Interviewer: The target is an archaeal type II toxin-antitoxin system mRNA interferase toxin of the RelE/StbE family.

Its sequence: MTWTVKRTDTFLESLRSIRKNKEALTELDKKLKRLREDPLHLGGWLSGELHGKKSTRISSKYRLIFTPDETEKVVYLNWIDHRKTAYD

The starting minibinder: MKETPFEFLAKLPNVEETARKSIEAMGILAGQSKDPEIRRRSKEALERFEKGEKAGDELKQNLLKIRVQLFLNEFGIDEDDFIRVASKLLNQ

The predicted pose of the binder on its target:
């Protein structure tokens, strides 16, 4: 039981910003394999304007934003952005 | 904008051929290192690379991009050199 992983052009563009970040790339590799198997139990659901999307940490600075579609069994890789600190 | 390995690999439709030619390009470039430890370590890394994900997985293309970039970073390979060598191998 695996999900189809699809990416957006925005995701590809955001990879540029982390391409020299070994911590982020290594964790992203692990998370992408996890997403194929169980995206609903990875990370947490977002609220507000990002309702319907989830995020998971990929480094101290960055998080992956993704959208699981359970009906189609597809997970969309939306983008990578800066994490808010835990004290926000 | 200057093309990175991420954009270069993303436009190539045949994931299996792209993976093979990427591995070959990385091997050629890492093998040109004057540091024998880099030549040894890169060869070992490429052997593990080839034992990774099998063909037919939609995820494979995204993992390829990440793993190529990690290899280039680890062994100090110039991104433009990689694109040039991989492009030549894919046009044979």
């Amino acid at each position: 039981m695996t999900w189809t992983v699809k990416r957006t052009d925005t995701f590809l563009e955001s990879l540029r910003s982390i391409r020299k970040n070994k911590e982020a790339l290594t964790e992203l590799d692990k998370k992408l394999k996890r997403l194929r198997e169980d995206p609903l139990h990875l990370g947490g659901w977002l609220s507000g304007e990002l309702h319907g999307k989830k995020s998971t940490r990929i480094s101290s600075k960055y998080r992956l934003i993704f959208t699981p579609d359970e009906t189609e069994k597809v997970v969309y890789l939306n983008w990578i952005d800066h994490r808010k600190t835990a004290y926000d | 904008m200057k093309e990175t390995p991420f954009e270069f690999l993303a436009k190539l439709p045949n994931v299996e051929e792209t993976a093979r030619k990427s591995i070959e390009a990385m091997g050629i470039l890492a093998g040109q290192s004057k540091d024998p430890e880099i030549r040894r370590r890169s060869k070992e890394a490429l052997e593990r690379f080839e034992k990774g994900e099998k063909a037919g997985d939609e995820l494979k293309q995204n993992l390829l991009k990440i793993r190529v970039q990690l290899f280039l970073n680890e062994f100090g390979i110039d991104e433009d050199d990689f694109i040039r060598v991989a492009s030549k191998l894919l046009n044979q």

Every structure and binding outcome here comes from prediction, not measurement.

Binder L70, in helix 4, rests against target K22 and L25. Does the L70->M mutant bind more tightly than the starting design?

Designer: No, predicted binding is far weaker. Methionine keeps the contact with target L25 but loses K22, which suggests that branched leucine fits this helical surface better. The starting design remains the parent, the best so far and the base for each new mutant.

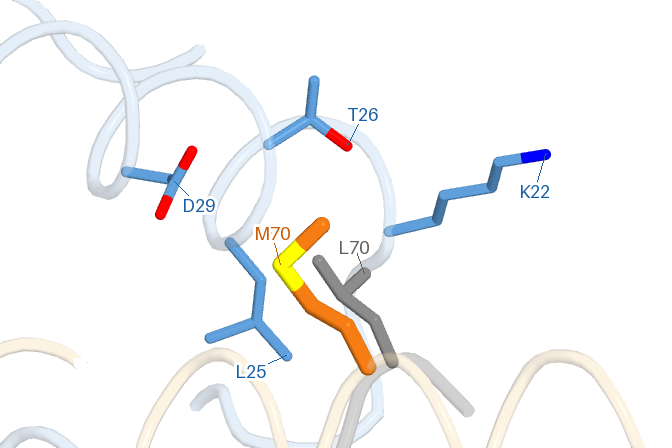
L70->M beside target K22, L25, T26 and D29, with the old side chain gray, the new one orange and target residues blue. Throughout, dashed lines are the polar contacts of just the one model drawn; the description keeps to bonds found in a majority of the models.

Interviewer: Binder L59, also in helix 4, touches target V5, L32, K33 and R36. What's the verdict on L59->E?

Designer: Unfavourable, with weaker predicted binding. Glutamate forms a salt bridge with target R36 but gives up V5, L32 and K33. In this parent, the charge pair apparently cannot repay the lost packing.

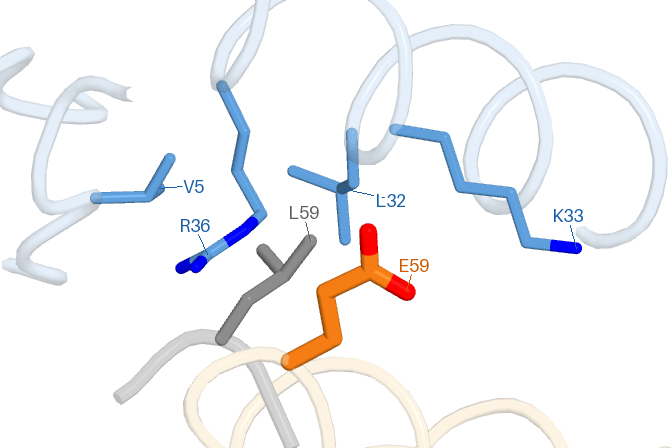
L59->E with target V5, L32, K33 and R36.

Interviewer: In helix 1, binder E7 lies against target R16 and forms a salt bridge with it. Good or bad for binding: E7->W?

Designer: Bad, by prediction. Tryptophan reaches target D9, L12 and E13 instead, hydrogen bonding to E13. Those contacts seem to be worth less than the pairing with R16.

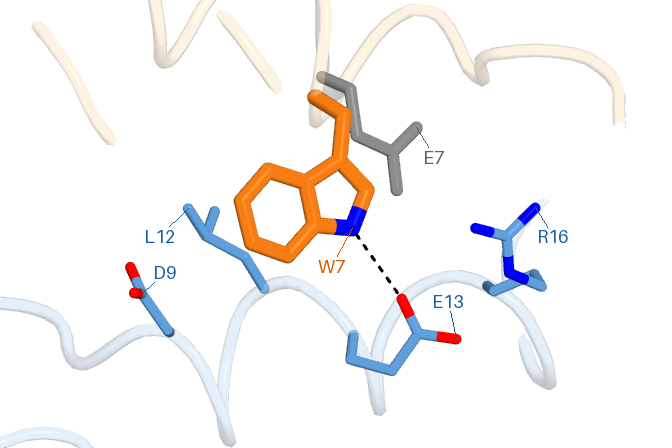
E7->W with target D9, L12, E13 and R16.

Interviewer: Along helix 4, binder D57 pairs with target R36, binder L59 covers the patch around target L32, and binder I66 meets target L25, L28 and D29. Does binding get worse or better with D57->E/L59->F/I66->R?

Designer: Much worse, most likely. The binder has no reliable modelled placement, so there are no new contacts to read. A charge at 66 or extra bulk at 59 could disrupt packing, but this mutant cannot separate the three substitutions.

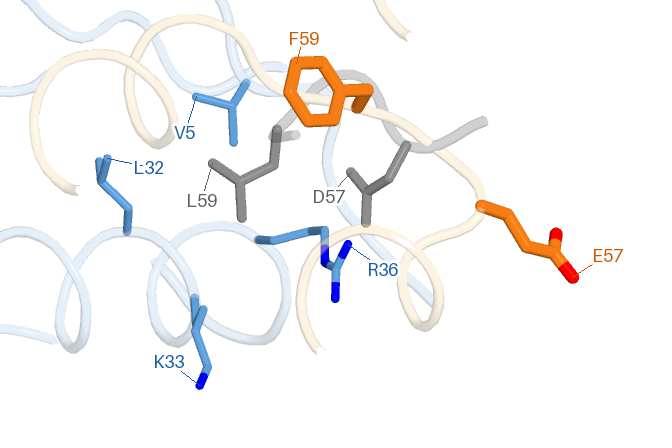
L59->F and D57->E, overlaid on the parent's pose, with target V5, L32, K33 and R36.

Interviewer: Binder E79, in helix 5, forms salt bridges with R19 and K20 in a target loop. Does E79->K bind more tightly than the parent?

Designer: No, binding is expected to be far weaker, and the pose becomes uncertain. Reversing the charge probably turns attraction to that basic loop into repulsion.

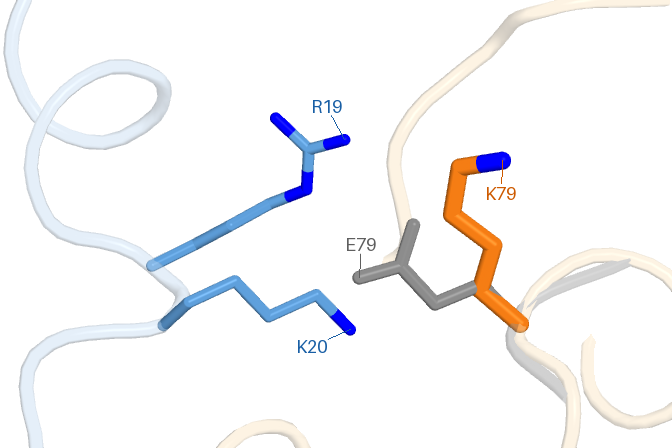
E79->K, overlaid on the parent's pose, with target R19 and K20.

Interviewer: Binder I66 nestles against L25, L28 and D29 on a target helix. What's the verdict on I66->V?

Designer: Unfavourable: computed binding weakens. Valine touches the same target residues, but with one carbon fewer it presumably fills the space less snugly.

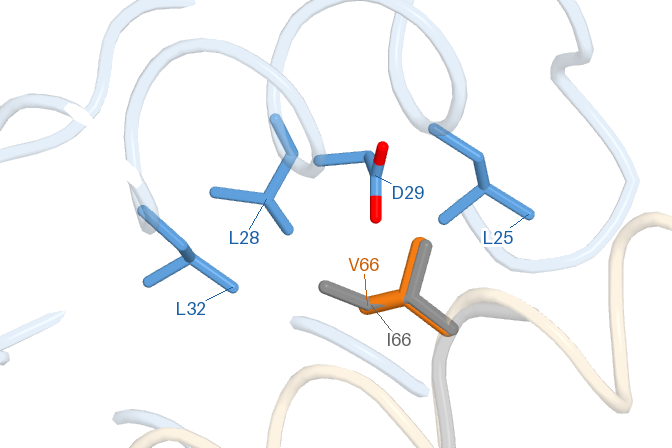
I66->V with target L25, L28, D29 and L32.

Interviewer: Binder K88, in helix 5, makes no lasting contact with the target. Is K88->R good or bad for binding?

Designer: Neither, as predicted. Arginine keeps the positive charge and finds no partner either, so the interface probably sees little difference. The parent keeps its lysine.

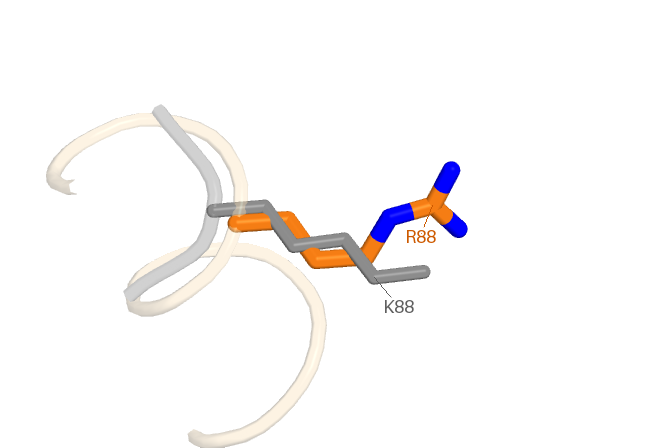
K88->R, with no target residue near enough to draw.

Interviewer: Binder D57 has that salt bridge to target R36. Does binding get worse or better with D57->Q?

Designer: Much worse, most likely. Glutamine has no stable hold on the target, and binder E7 also loses its packing against target R16. A neutral amide cannot replace the salt bridge, so a negative charge near R36 appears important.

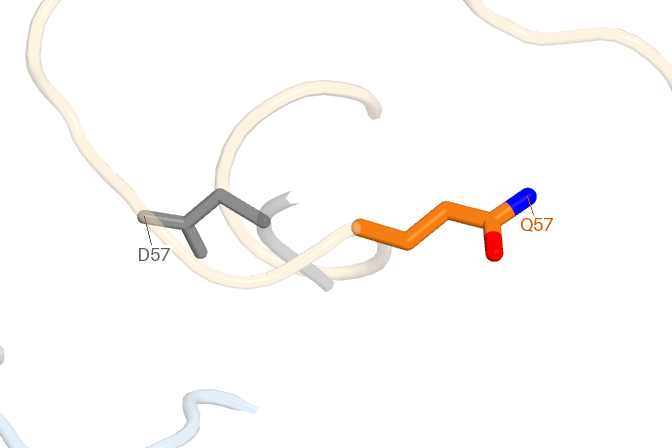
D57->Q, with the parent overlaid on the new pose and no target residue close enough to show.

Interviewer: Back to binder L70, which leans on target K22 and L25. Does L70->K bind more tightly than the parent?

Designer: No, modelled binding is far weaker, with no dependable pose. Lysine probably suits nonpolar L25 poorly while bringing a like charge toward K22. As with methionine, replacing this leucine is costly.

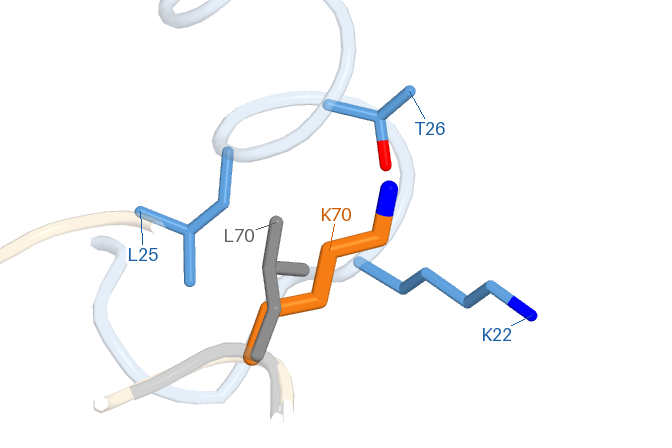
L70->K, overlaid on the parent's pose, with target K22, L25 and T26.

Interviewer: Binder V15 and K51 sit in loops without consistent target contacts, while K65, in helix 4, touches target L12 and lies near target R7. What's the verdict on V15->T/K51->Q/K65->G?

Designer: Favourable: predicted binding improves, and this mutant becomes the parent. None of the new residues steadily touches the target. A backbone hydrogen bond appears between binder A10 and target R7, and binder T4 replaces E7 in packing against target R16. Relief of repulsion between binder K65 and target R7 is a plausible cause, though no substitution is tested alone.

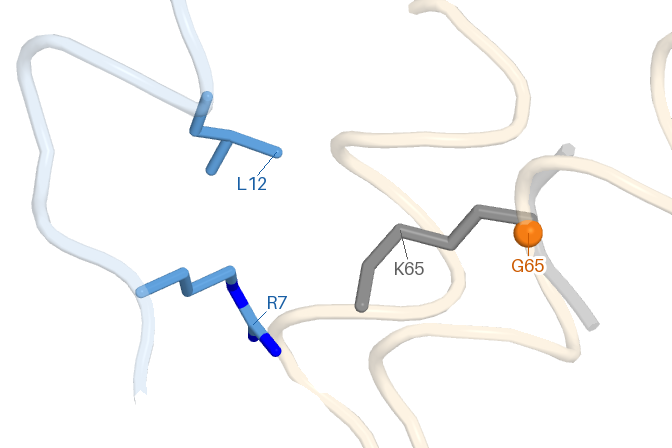
K65->G with target R7 and L12.

Interviewer: Binder G76 is a loop residue with no regular partner on the target. Good or bad for binding: G76->K?

Designer: Neither good nor bad in the prediction. Lysine also fails to engage the target, which probably explains it. Glycine stays.

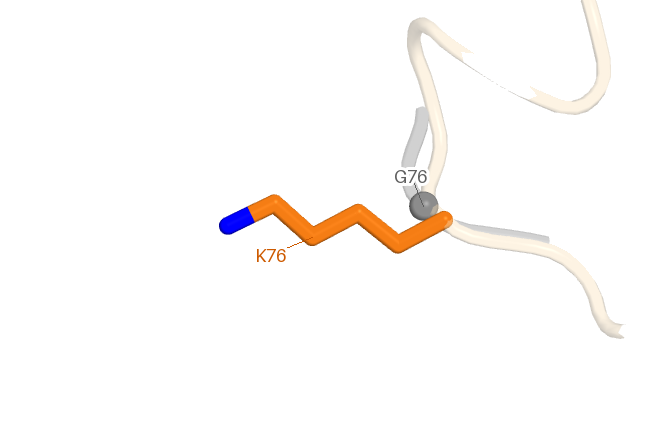
G76->K, with no target residue within drawing range.

Interviewer: Binder N62, in helix 4, hydrogen bonds to the backbone of target V5 in this parent. Does binding get worse or better with N62->I?

Designer: Better, most likely, and the substitution is carried forward. Isoleucine settles against target R7 and F11. Binder E58 now touches target K6 and hydrogen bonds to the backbone of R7, while binder A10 loses its bond to R7. Nonpolar packing against the phenylalanine and the arginine's long side chain, helped by E58, seems to outweigh the lost hydrogen bonds.

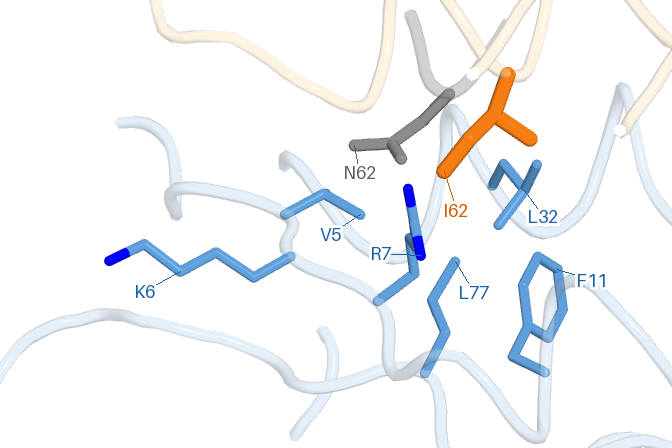
N62->I with target V5, K6, R7, F11, L32 and L77.

Interviewer: Binder L59 now contacts target V5, L32 and R36. Does L59->E, made in this background, bind more tightly than the parent?

Designer: Yes, it is predicted to bind more tightly, and it becomes the parent. Glutamate forms the salt bridge to target R36 while still touching V5. Binder I62 picks up target L32, and binder R67 no longer sits near the like charge of target K33. The same substitution hurts the starting design. Here, I62 plausibly takes over part of leucine's nonpolar role, freeing position 59 to supply a charge.

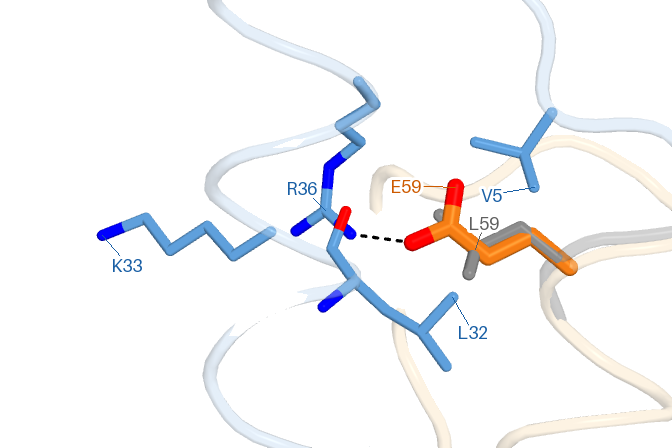
L59->E with target V5, L32, K33 and R36.

Interviewer: Binder A10, in helix 1, sits against target L12. What's the verdict on A10->V?

Designer: Neutral. Computed binding is about the same, so alanine stays. Valine also touches L12, and binder N73 loses a hydrogen bond to target K20. The site seems to accept a slightly larger nonpolar group without rewarding it.

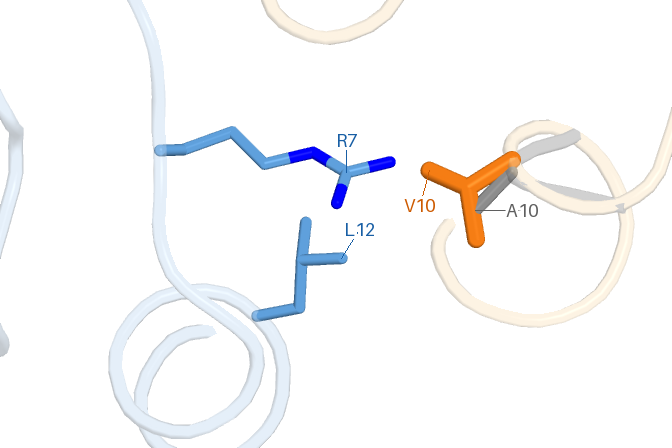
A10->V with target R7 and L12.

Interviewer: Binder Q69, in helix 4, contacts target R19 and L25. Good or bad for binding: Q69->W?

Designer: Bad, according to the prediction. Tryptophan keeps both contacts and adds target L15, but binder F6 and E79 stop packing against target R19, and binder A10 loses target L12 as F6 gains it. The bulky ring probably unsettles its neighbours.

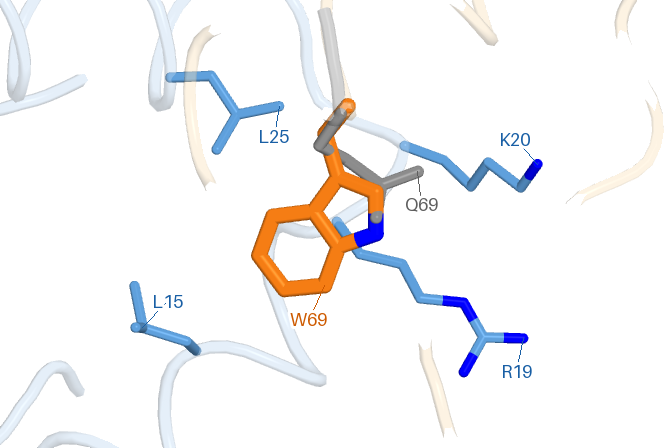
Q69->W with target L15, R19, K20 and L25.

Interviewer: Binder K54, in a loop, only grazes target R36. Does binding get worse or better with K54->W?

Designer: Most likely neither. Tryptophan makes no persistent target contact, so its large surface apparently goes unused. The parent is unchanged.

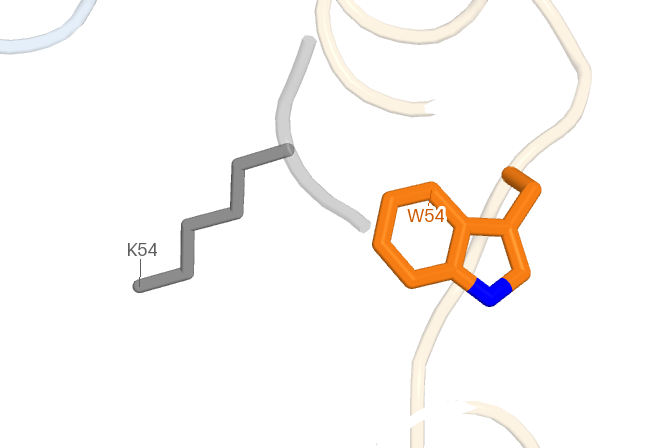
K54->W, with the parent overlaid on the new pose and no target residue near enough to draw.

Interviewer: At that same lysine on the fringe of target R36, does K54->F give tighter binding than the parent?

Designer: No, predicted binding is essentially unchanged, and lysine stays. Phenylalanine finds no steady partner either, suggesting that the position is too peripheral for an aromatic ring to help.

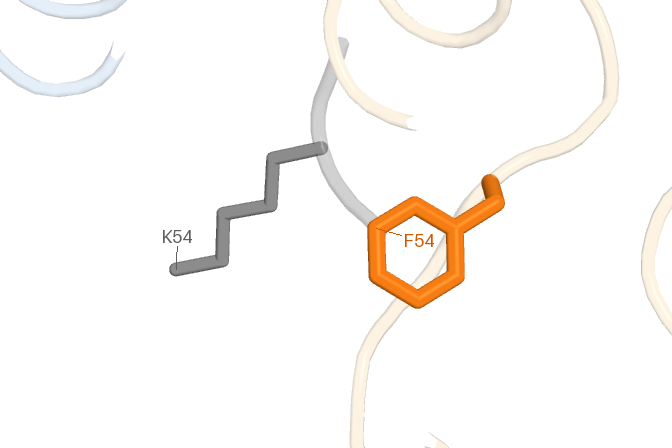
K54->F, with the parent overlaid on the new pose and no target residue close enough to show.

Interviewer: Binder I66 still lies against target L25, L28 and D29. What's the verdict on I66->R alone?

Designer: Strongly unfavourable, with far weaker predicted binding and no trustworthy pose. Although target D29 could offer a salt bridge, a long, charged side chain probably fits badly against the two leucines. This substitution may also account for the earlier triple mutant's loss, though the parent differs.

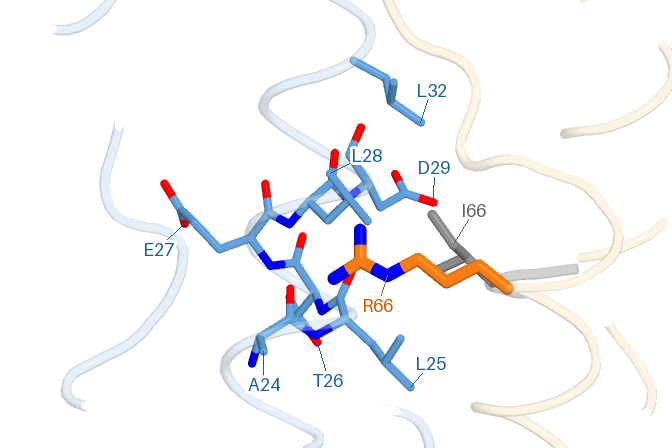
I66->R, overlaid on the parent's pose, with target A24, L25, T26, E27, L28, D29 and L32.

Interviewer: Which design comes out best overall?

Designer: The one carrying V15->T/K51->Q/L59->E/N62->I/K65->G. It is predicted to bind far better than the start, and its interface is modelled with confidence.

Its sequence: MKETPFEFLAKLPNTEETARKSIEAMGILAGQSKDPEIRRRSKEALERFEQGEKAGDEEKQILLGIRVQLFLNEFGIDEDDFIRVASKLLNQ

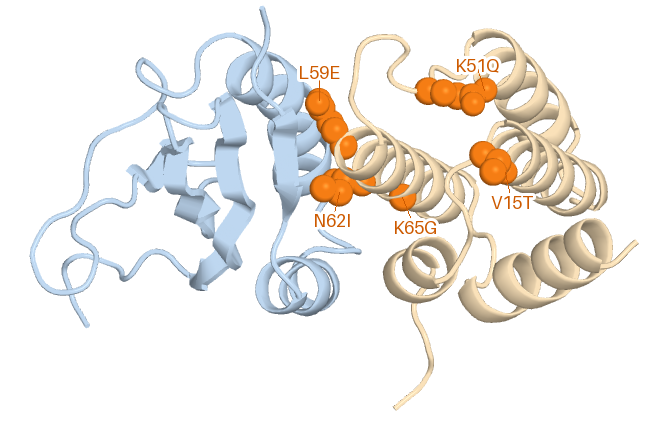
The whole final complex, with the target pale blue, the binder pale orange and side chains that differ from the start as orange spheres.

Interviewer: What does this target want from a binder?

Designer: The predictions favour branched nonpolar side chains along binder helix 4: I62 against target R7, F11 and L32, I66 against L25 and L28, and L70 against K22 and L25. Binder L63 and F6 add packing, though neither is varied.

Around that core, they favour acidic residues facing the target's basic ones: binder E7 for R16, E79 for R19 and K20, and an acid for R36, supplied by D57 at the start and E59 in the best design. Glutamate at 59 helps only in the later background, where I62 can cover target L32. Removing the binder's positive charge near target R7 may help too.

They disfavour shrinking binder I66, methionine at 70, positive charge at 66, 70 or 79, and tryptophan at 7 or 69. The substitutions tried at 10, 54, 76 and 88 leave predicted binding about where it is.